# Redesigning a minibinder for a GCN2-like kinase

The target is the EIF-2-alpha kinase GCN2-like protein from the obscura group.

Target sequence: MNSESIEVLSESIRNSEFHAIGLLGFRTVVLQSQPTLKLEVTVRSSNYDQVATKDPRIGCKLIFTYTDMYPHLLPKISLKAKMNFPDMFEIKMQEEFRRIRRLNRGTQFILSIVTRAKDMMDQMVRKLKRKMEATMAAEELDVL

Starting minibinder: SRVKQSEIDRIIDQGFGGRQRLYVAIVLAEALGETPEDVHARIQGMTARELVELLKKHLSPEEYQEALQALLELHAEGEEALRKYDAEDQ

Folding the sequences together gives this model.
């Protein structure tokens, strides 16, 4: 067994993961391919492109920085271009990313991170919508 | 020489990284007559201990010892890479 066989299999599996991320509709940009891969994935709440929504649109860009020991060492994750992140939201996302990293067995890590981040954004939009509706209802009662 | 039980138990307790899992997939695929990609998919949820037991089940004793030695070497490479990565972040 040689390290070339491991790298060939690793590339095959990584390509399948990128394909799956694309099929789910996430925009992906390769920021760097040498010396190691650096990948940007745009993650947005499901309401982001809705024309008539009054709800906050949440989004960010996740930057995955690979090492030369991928997939033995999973990529680092950083955030940029945060949009409408409520207080503590980034901290909660980073806690969830650490949980996924601990549970991950070396495959589909990026897919898991991206899909969970979107789900968390959608959950937060629903929470904020409920708070706005409760505030508006209370204000209407005060007017009466 | 043979891999000491304490050495393999230590890395089993720490868990396997991606290169160790790819190595296991390649070795098992050869033993089972399957593609490495199919084996890799099937073992995704398995613990390092379960993977070592699969190796023991499907490999000869000599092949098993060679696999354990390779897993230890891949573990050491991963730890060295982590140290290099952390130093570059400073």
């Amino acid at each position: 067994m040689n390290s070339e066989s491991i790298e060939v299999l690793s590339e095959s599996i990584r390509n399948s993961e990128f394909h799956a991320i694309g099929l789910l509709g996430f925009r992906t940009v390769v920021l760097q391919s040498q010396p190691t891969l650096k990948l940007e994935v745009t993650v947005r709440s499901s309401n982001y492109d809705q024309v008539a929504t009054k709800d906050p649109r949440i989004g960010c860009k996740l930057i995955f920085t690979y090492t030369d020991m991928y997939p033995h060492l999973l990529p680092k994750i950083s955030l940029k271009a945060k949009m409408n992140f409520p207080d503590m939201f980034e901290i909660k996302m980073q806690e969830e990313f650490r949980r996924i990293r601990r549970l991950n067995r070396g495959t589909q890590f990026i897919l898991s991170i991206v899909t969970r981040a979107k789900d968390m954004m959608d959950q937060m939009v629903r929470k904020l919508k409920r708070k706005m509706e409760a505030t508006m209802a209370a204000e209407e009662l005060d007017v009466l | 020489s043979r891999v000491k039980q304490s050495e393999i138990d230590r890395i089993i307790d720490q868990g396997f990284g991606g290169r160790q899992r790819l190595y296991v997939a390649i070795v098992l695929a050869e033993a089972l007559g399957e593609t490495p990609e199919d084996v890799h998919a099937r073992i995704q949820g398995m613990t390092a201990r379960e993977l070592v037991e699969l190796l023991k089940k499907h490999l000869s004793p000599e092949e098993y010892q060679e696999a354990l030695q390779a897993l230890l070497e891949l573990h050491a490479e991963g730890e060295e890479a982590l140290r290099k990565y952390d130093a570059e972040d400073q």

All structures and outcomes here are computed predictions, not laboratory measurements.

## Trial 1: G78A/D89R

Binder G78, in helix 5, only grazes target H72, and binder D89, in the tail, has no lasting contact. The replacements are predicted to be neutral, so the starting design remains the current lead. A78 rests against target H72, while R89 sits near the similarly charged target K76. Better packing and charge repulsion may offset each other.

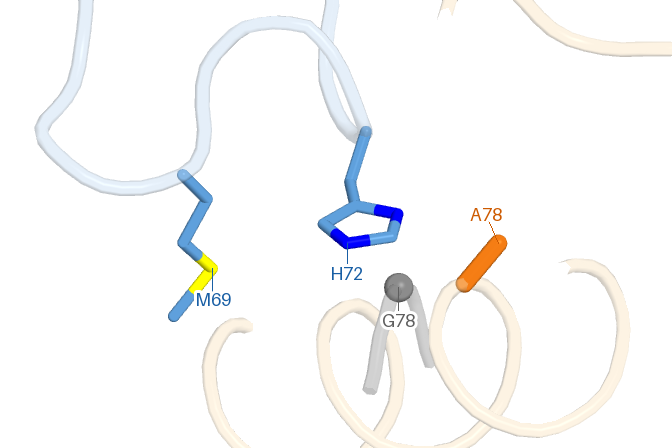
G78A beside target M69 and H72, with the old side chain gray, the new one orange and target residues blue. In every panel, a dashed line is a polar contact in that particular model; some don't hold up in repeat predictions, and the text doesn't count them.

## Trial 2: L22I/L74V

Binder L22, in helix 2, nestles among target I6, L9, S10 and P71, and L74, in helix 5, also touches target I6. The variant ranks lower and cannot be placed reliably on the target. Both new side chains branch close to the backbone and may fit this largely nonpolar patch less well than leucine.

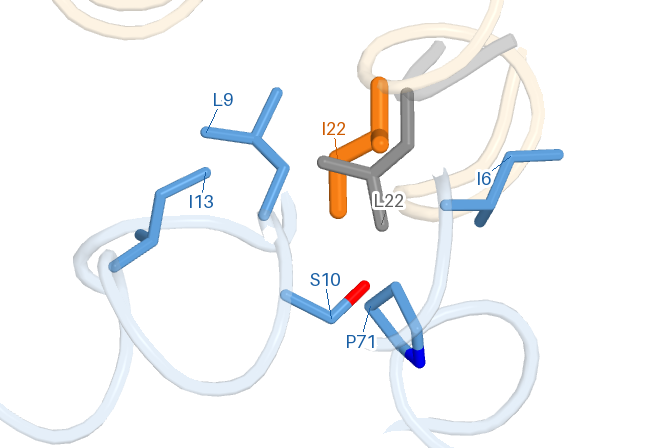
L22I with target I6, L9, S10 and P71.

## Trial 3: E37F/H40L

In binder helix 3, E37 lies against target L9, and H40 against target I13 and T107. This pair is predicted to impair binding. No dependable bound structure shows why, but hydrophobic neighbours evidently do not guarantee a gain from greasier side chains.

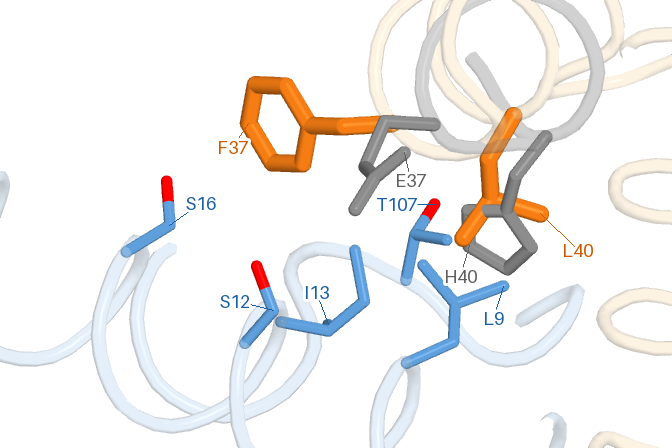
E37F/H40L with target L9, S12, I13 and T107.

## Trial 4: H40Y/D89F

Binder H40 touches target I13 and T107, while binder D89 has no regular partner. The variant comes out ahead in the prediction and becomes the current lead.

Y40 stays against target I13 and hydrogen-bonds to the backbone of target G106. Elsewhere, binder R19 gains a salt bridge to target E7. F89 makes no consistent contact, so tyrosine's ring and hydroxyl offer the likelier explanation, though neither replacement is tested alone.

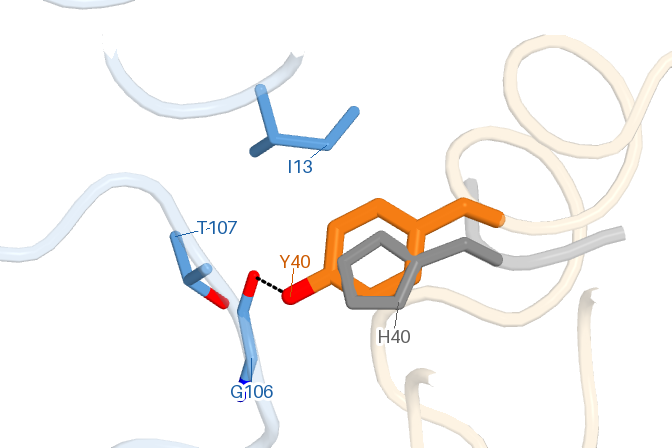
H40Y with target I13, G106 and T107.

## Trial 5: Y85W/E88W

In the binder's tail, Y85 hydrogen-bonds to target D68 and leans on target M69 and L73, whereas E88 has no settled contact. The modelled interface deteriorates sharply, leaving the binder's position uncertain. Losing the tyrosine hydroxyl may matter, as may accommodating two bulky rings.

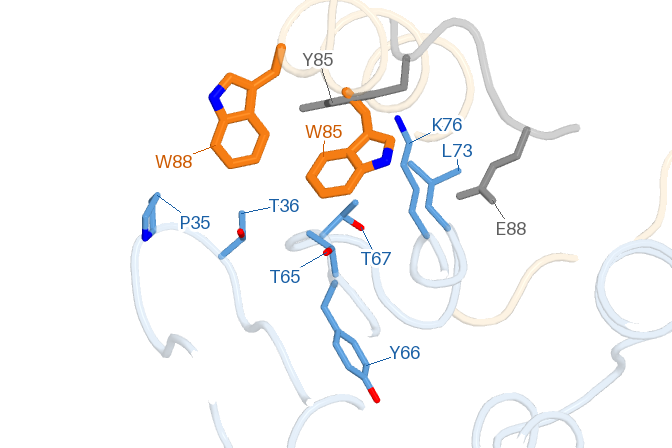
Y85W/E88W with target T65, Y66, T67, L73 and K76.

## Trial 6: L22V/Q44E

Binder L22 meets target I6, L9 and S10, and Q44, in helix 3, meets target T107. These replacements are predicted to be strongly deleterious. Without a trustworthy pose, both the shorter side chain and the added negative charge remain possible causes.

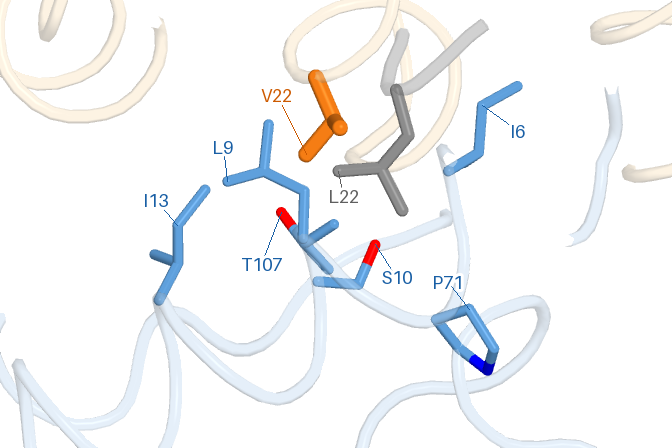
L22V with target I6, L9, S10, P71 and T107.

## Trial 7: Q14R/L22V

Q14, in binder helix 1, makes no persistent contact, while L22 covers target I6, L9 and S10. The pair comes out behind in the prediction. R14 finds no partner, and V22 keeps target I6 and L9 but loses S10. Valine's shorter reach is a plausible cost, and new contacts in the binder's tail do not compensate.

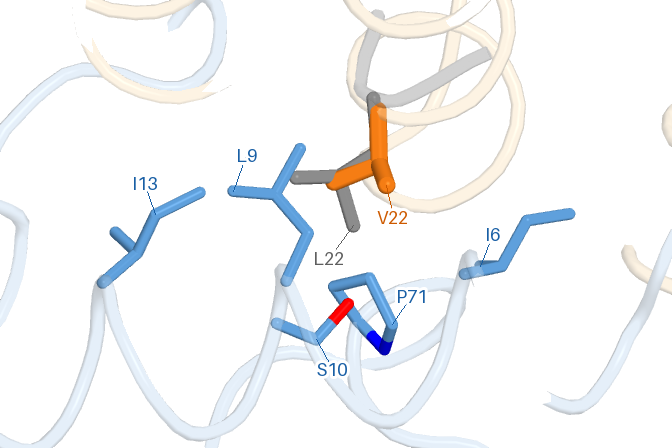
L22V with target I6, L9, S10 and P71.

## Trial 8: Y40S/K84M

Binder Y40 engages target I13 and the G106 backbone, and K84, in helix 5, touches target M69. The modelled interface deteriorates. S40 only brushes target I13 and T107, and M84 holds no stable contact. Serine keeps a hydroxyl but probably lacks the length and surface to do tyrosine's job.

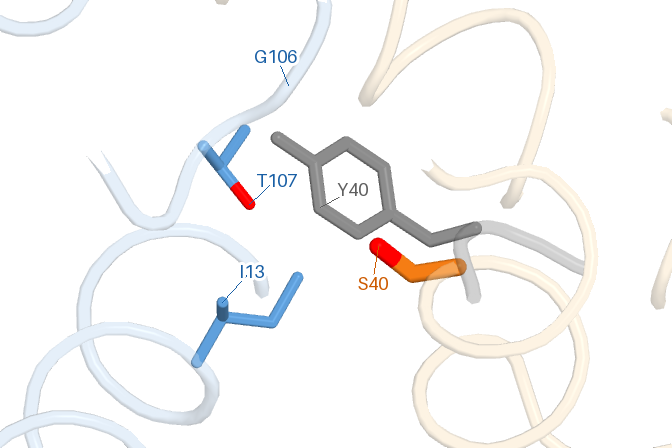
Y40S with target I13, G106 and T107.

## Trial 9: P36F/M46Q

P36, in binder helix 3, sits against target L9, and the binder loop residue M46 skims target R105. This variant ranks far lower, and its placement is unreliable. Replacing compact, rigid proline with a large ring could crowd the interface or disturb the helix, although M46Q may contribute.

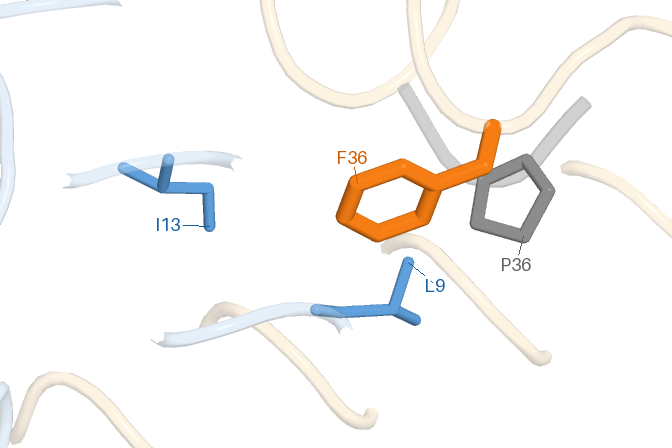
P36F with target L9 and I13.

## Trial 10: E77Y/Y85N

E77, in binder helix 5, lightly touches target H72, while binder Y85 contacts target D68, M69 and L73. The combination is predicted to impair binding severely, and no clear pose emerges. Larger and smaller residues at position 85 have now both accompanied steep declines, suggesting that tyrosine's particular shape matters.

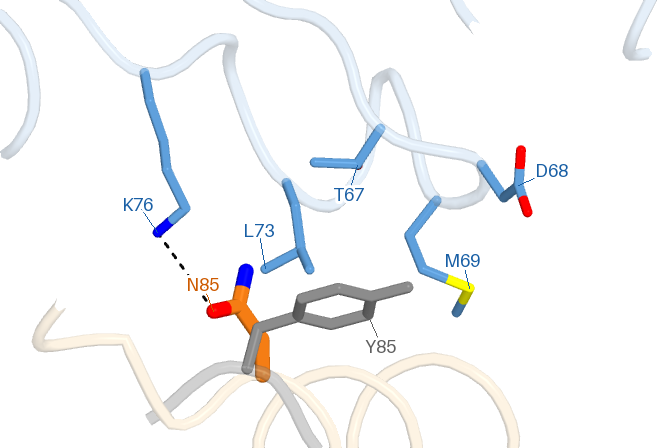
Y85N with target T67, D68, M69 and L73.

## Trial 11: R19Y/P36W

R19, in binder helix 2, forms a salt bridge with target E7, hydrogen-bonds to target S3 and H72, and lies along target I6, P71 and H72. Binder P36 touches target L9. The variant falls far behind in the prediction, with no reliable bound arrangement. Tyrosine cannot supply arginine's charge, and a large ring at position 36 may again fit poorly.

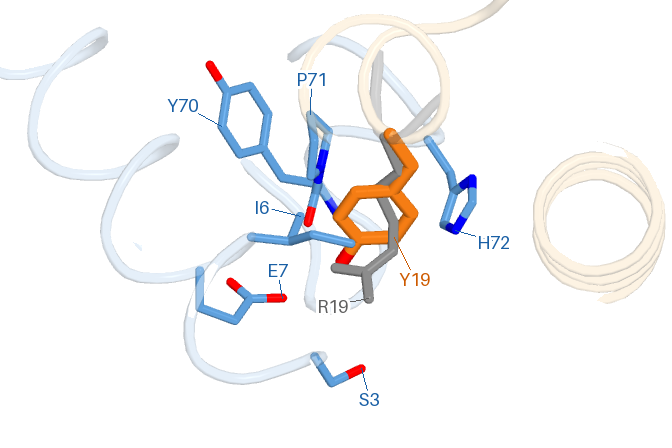
R19Y, overlaid on the current lead's pose, with target S3, I6, E7, P71 and H72.

## Trial 12: G17H/L82E

The binder loop residue G17 has no lasting contact, and L82, in helix 5, rests on target L73. Together the replacements are predicted to improve binding greatly, and the variant becomes the current lead.

Both new side chains press against target H72, and E82 also hydrogen-bonds to it. Binder R19 gives up target I6, P71 and its hydrogen bond to H72, instead touching target M69 and Y70 and bonding to the Y70 backbone. The gain probably reflects this reorganized hold on the target loop, but cannot be assigned to either replacement alone.

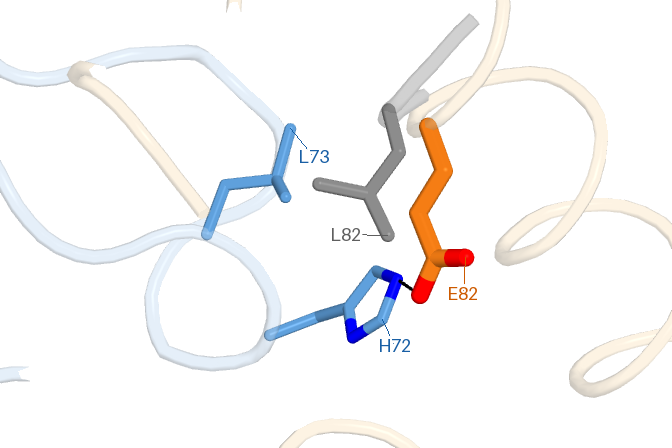
L82E with target H72 and L73.

## Trial 13: L22V/L51Q

Binder L22 now contacts target I6, L9, S10 and P71, while L51, in binder helix 4, has no regular target partner. The result ranks lower. V22 loses target S10, Q51 makes no steady contact, and binder E88 loses a salt bridge to target K76. Valine again seems too short for the patch.

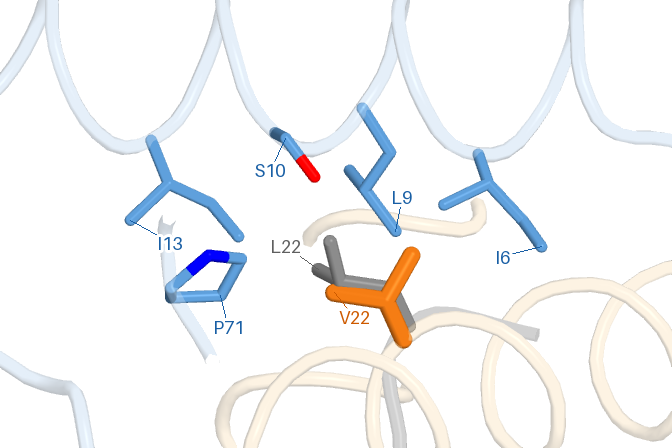
L22V with target I6, L9, S10 and P71.

## Trial 14: L22V/K57E

Binder L22 occupies that same patch, and K57, in binder helix 4, has no sustained target contact. Here the modelled interface deteriorates greatly. V22 loses target S10 and P71, and binder R19 slips from target M69 and Y70 back to I6 and P71. E57 has no stable partner, so the contacts leave its role unexplained.

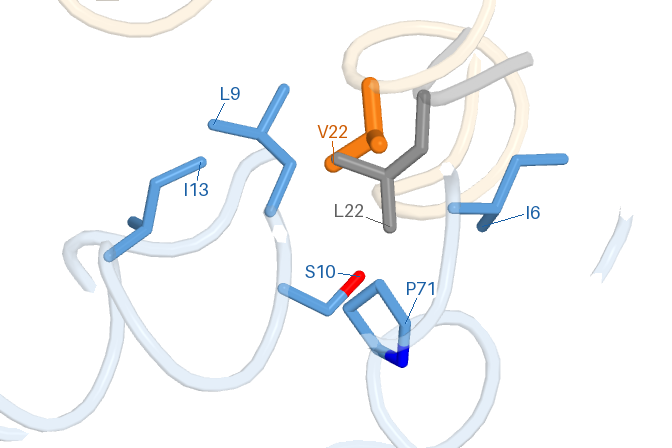
L22V with target I6, L9, S10 and P71.

## Trial 15: Y23R/E37Y

Y23, in binder helix 2, leans on target I6. Binder E37 touches target L9 and hydrogen-bonds to target S12. The pair is predicted to be highly deleterious.

R23 keeps target I6 and bonds to the target N2 backbone, while Y37 switches to target I13 and S16, hydrogen-bonding to the latter. Binder A70 and L74 both lose target M1. The new bonds apparently do not repay the lost contacts.

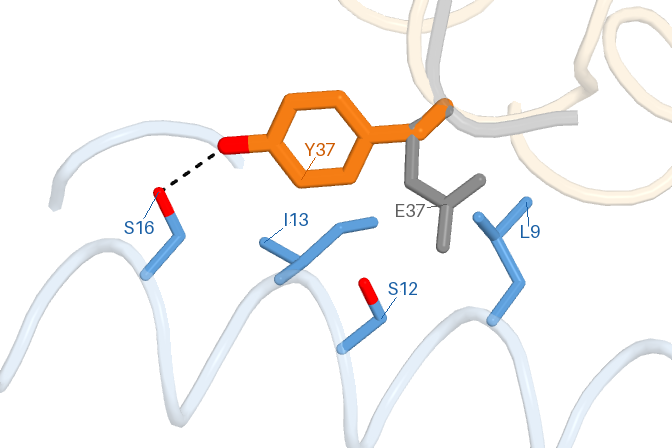
E37Y with target L9, S12, I13 and S16.

## Trial 16: I26V/Q90M

I26, in binder helix 2, fits against target S5, I6 and L9, and the binder's terminal Q90 touches target L73. This variant comes out behind in the prediction. V26 no longer reaches target I6, M90 has no firm contact, and binder Y85 loses target T67 and D68. Thinner packing, a looser tail or both could be responsible.

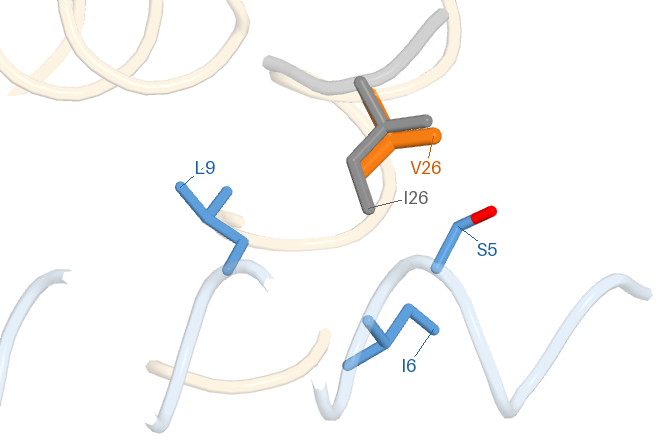
I26V with target S5, I6 and L9.

## Trial 17: L51Q/H75R

Neither binder L51, in helix 4, nor binder H75, in helix 5, consistently touches the target. The replacements are predicted to be beneficial and join the current lead.

Q51 just grazes target R105, and R75 has no lasting partner. However, binder R21 now lies against target R105 and bonds to its backbone, and binder E37 reaches target I13. The benefit may be indirect, since the new side chains' own contacts do not explain it.

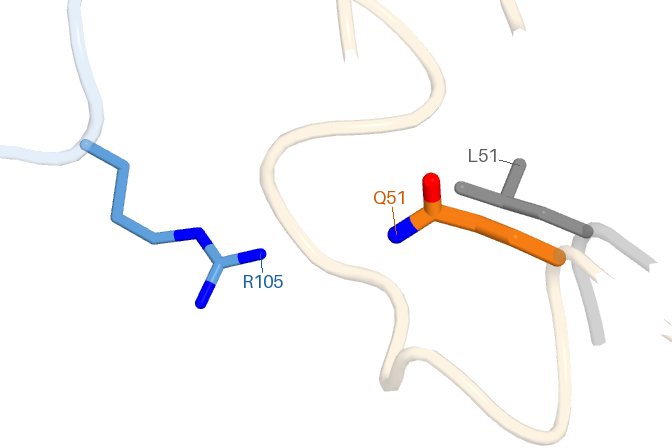
L51Q with target R105.

## The resulting design

The best design comes from trial 17, carries G17H/H40Y/L51Q/H75R/L82E/D89F, and ranks far higher than the start, with a confidently predicted interface.

Final sequence: SRVKQSEIDRIIDQGFHGRQRLYVAIVLAEALGETPEDVYARIQGMTAREQVELLKKHLSPEEYQEALQALLELRAEGEEAERKYDAEFQ

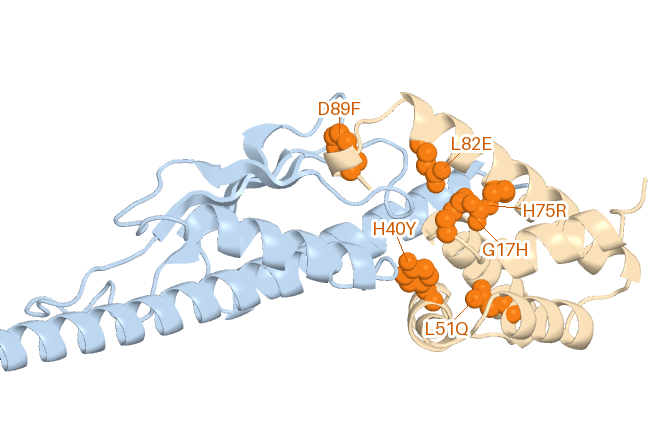
The final complex, with the target pale blue, the binder pale orange and side chains that differ from the start as orange spheres.

## What this target wants from a binder

Along the target helix bearing I6, L9 and I13, the predictions favor closely fitted packing from binder L22, Y23, I26, P36 and L74. Beside these, they favor side chains that both pack and hydrogen-bond: binder E37 bonding to target S12, and binder Y40 to the target G106 backbone.

Around target H72, the preferred chemistry is more polar. Binder H17 and E82 meet that histidine, while binder R19 lies along its loop and pairs with target E7. In the binder's tail, the models retain Y85 bonding to target D68, E88 pairing with target K76, and F89 resting on target T67, P75 and K76.

The predictions argue against valine or isoleucine at binder position 22, trimming 26, 40 or 74, large rings at 36 or 37, and replacing R19, Y23 or Y85. Because every trial changes two residues, these are inferences, with the most repeated support for keeping leucine at 22.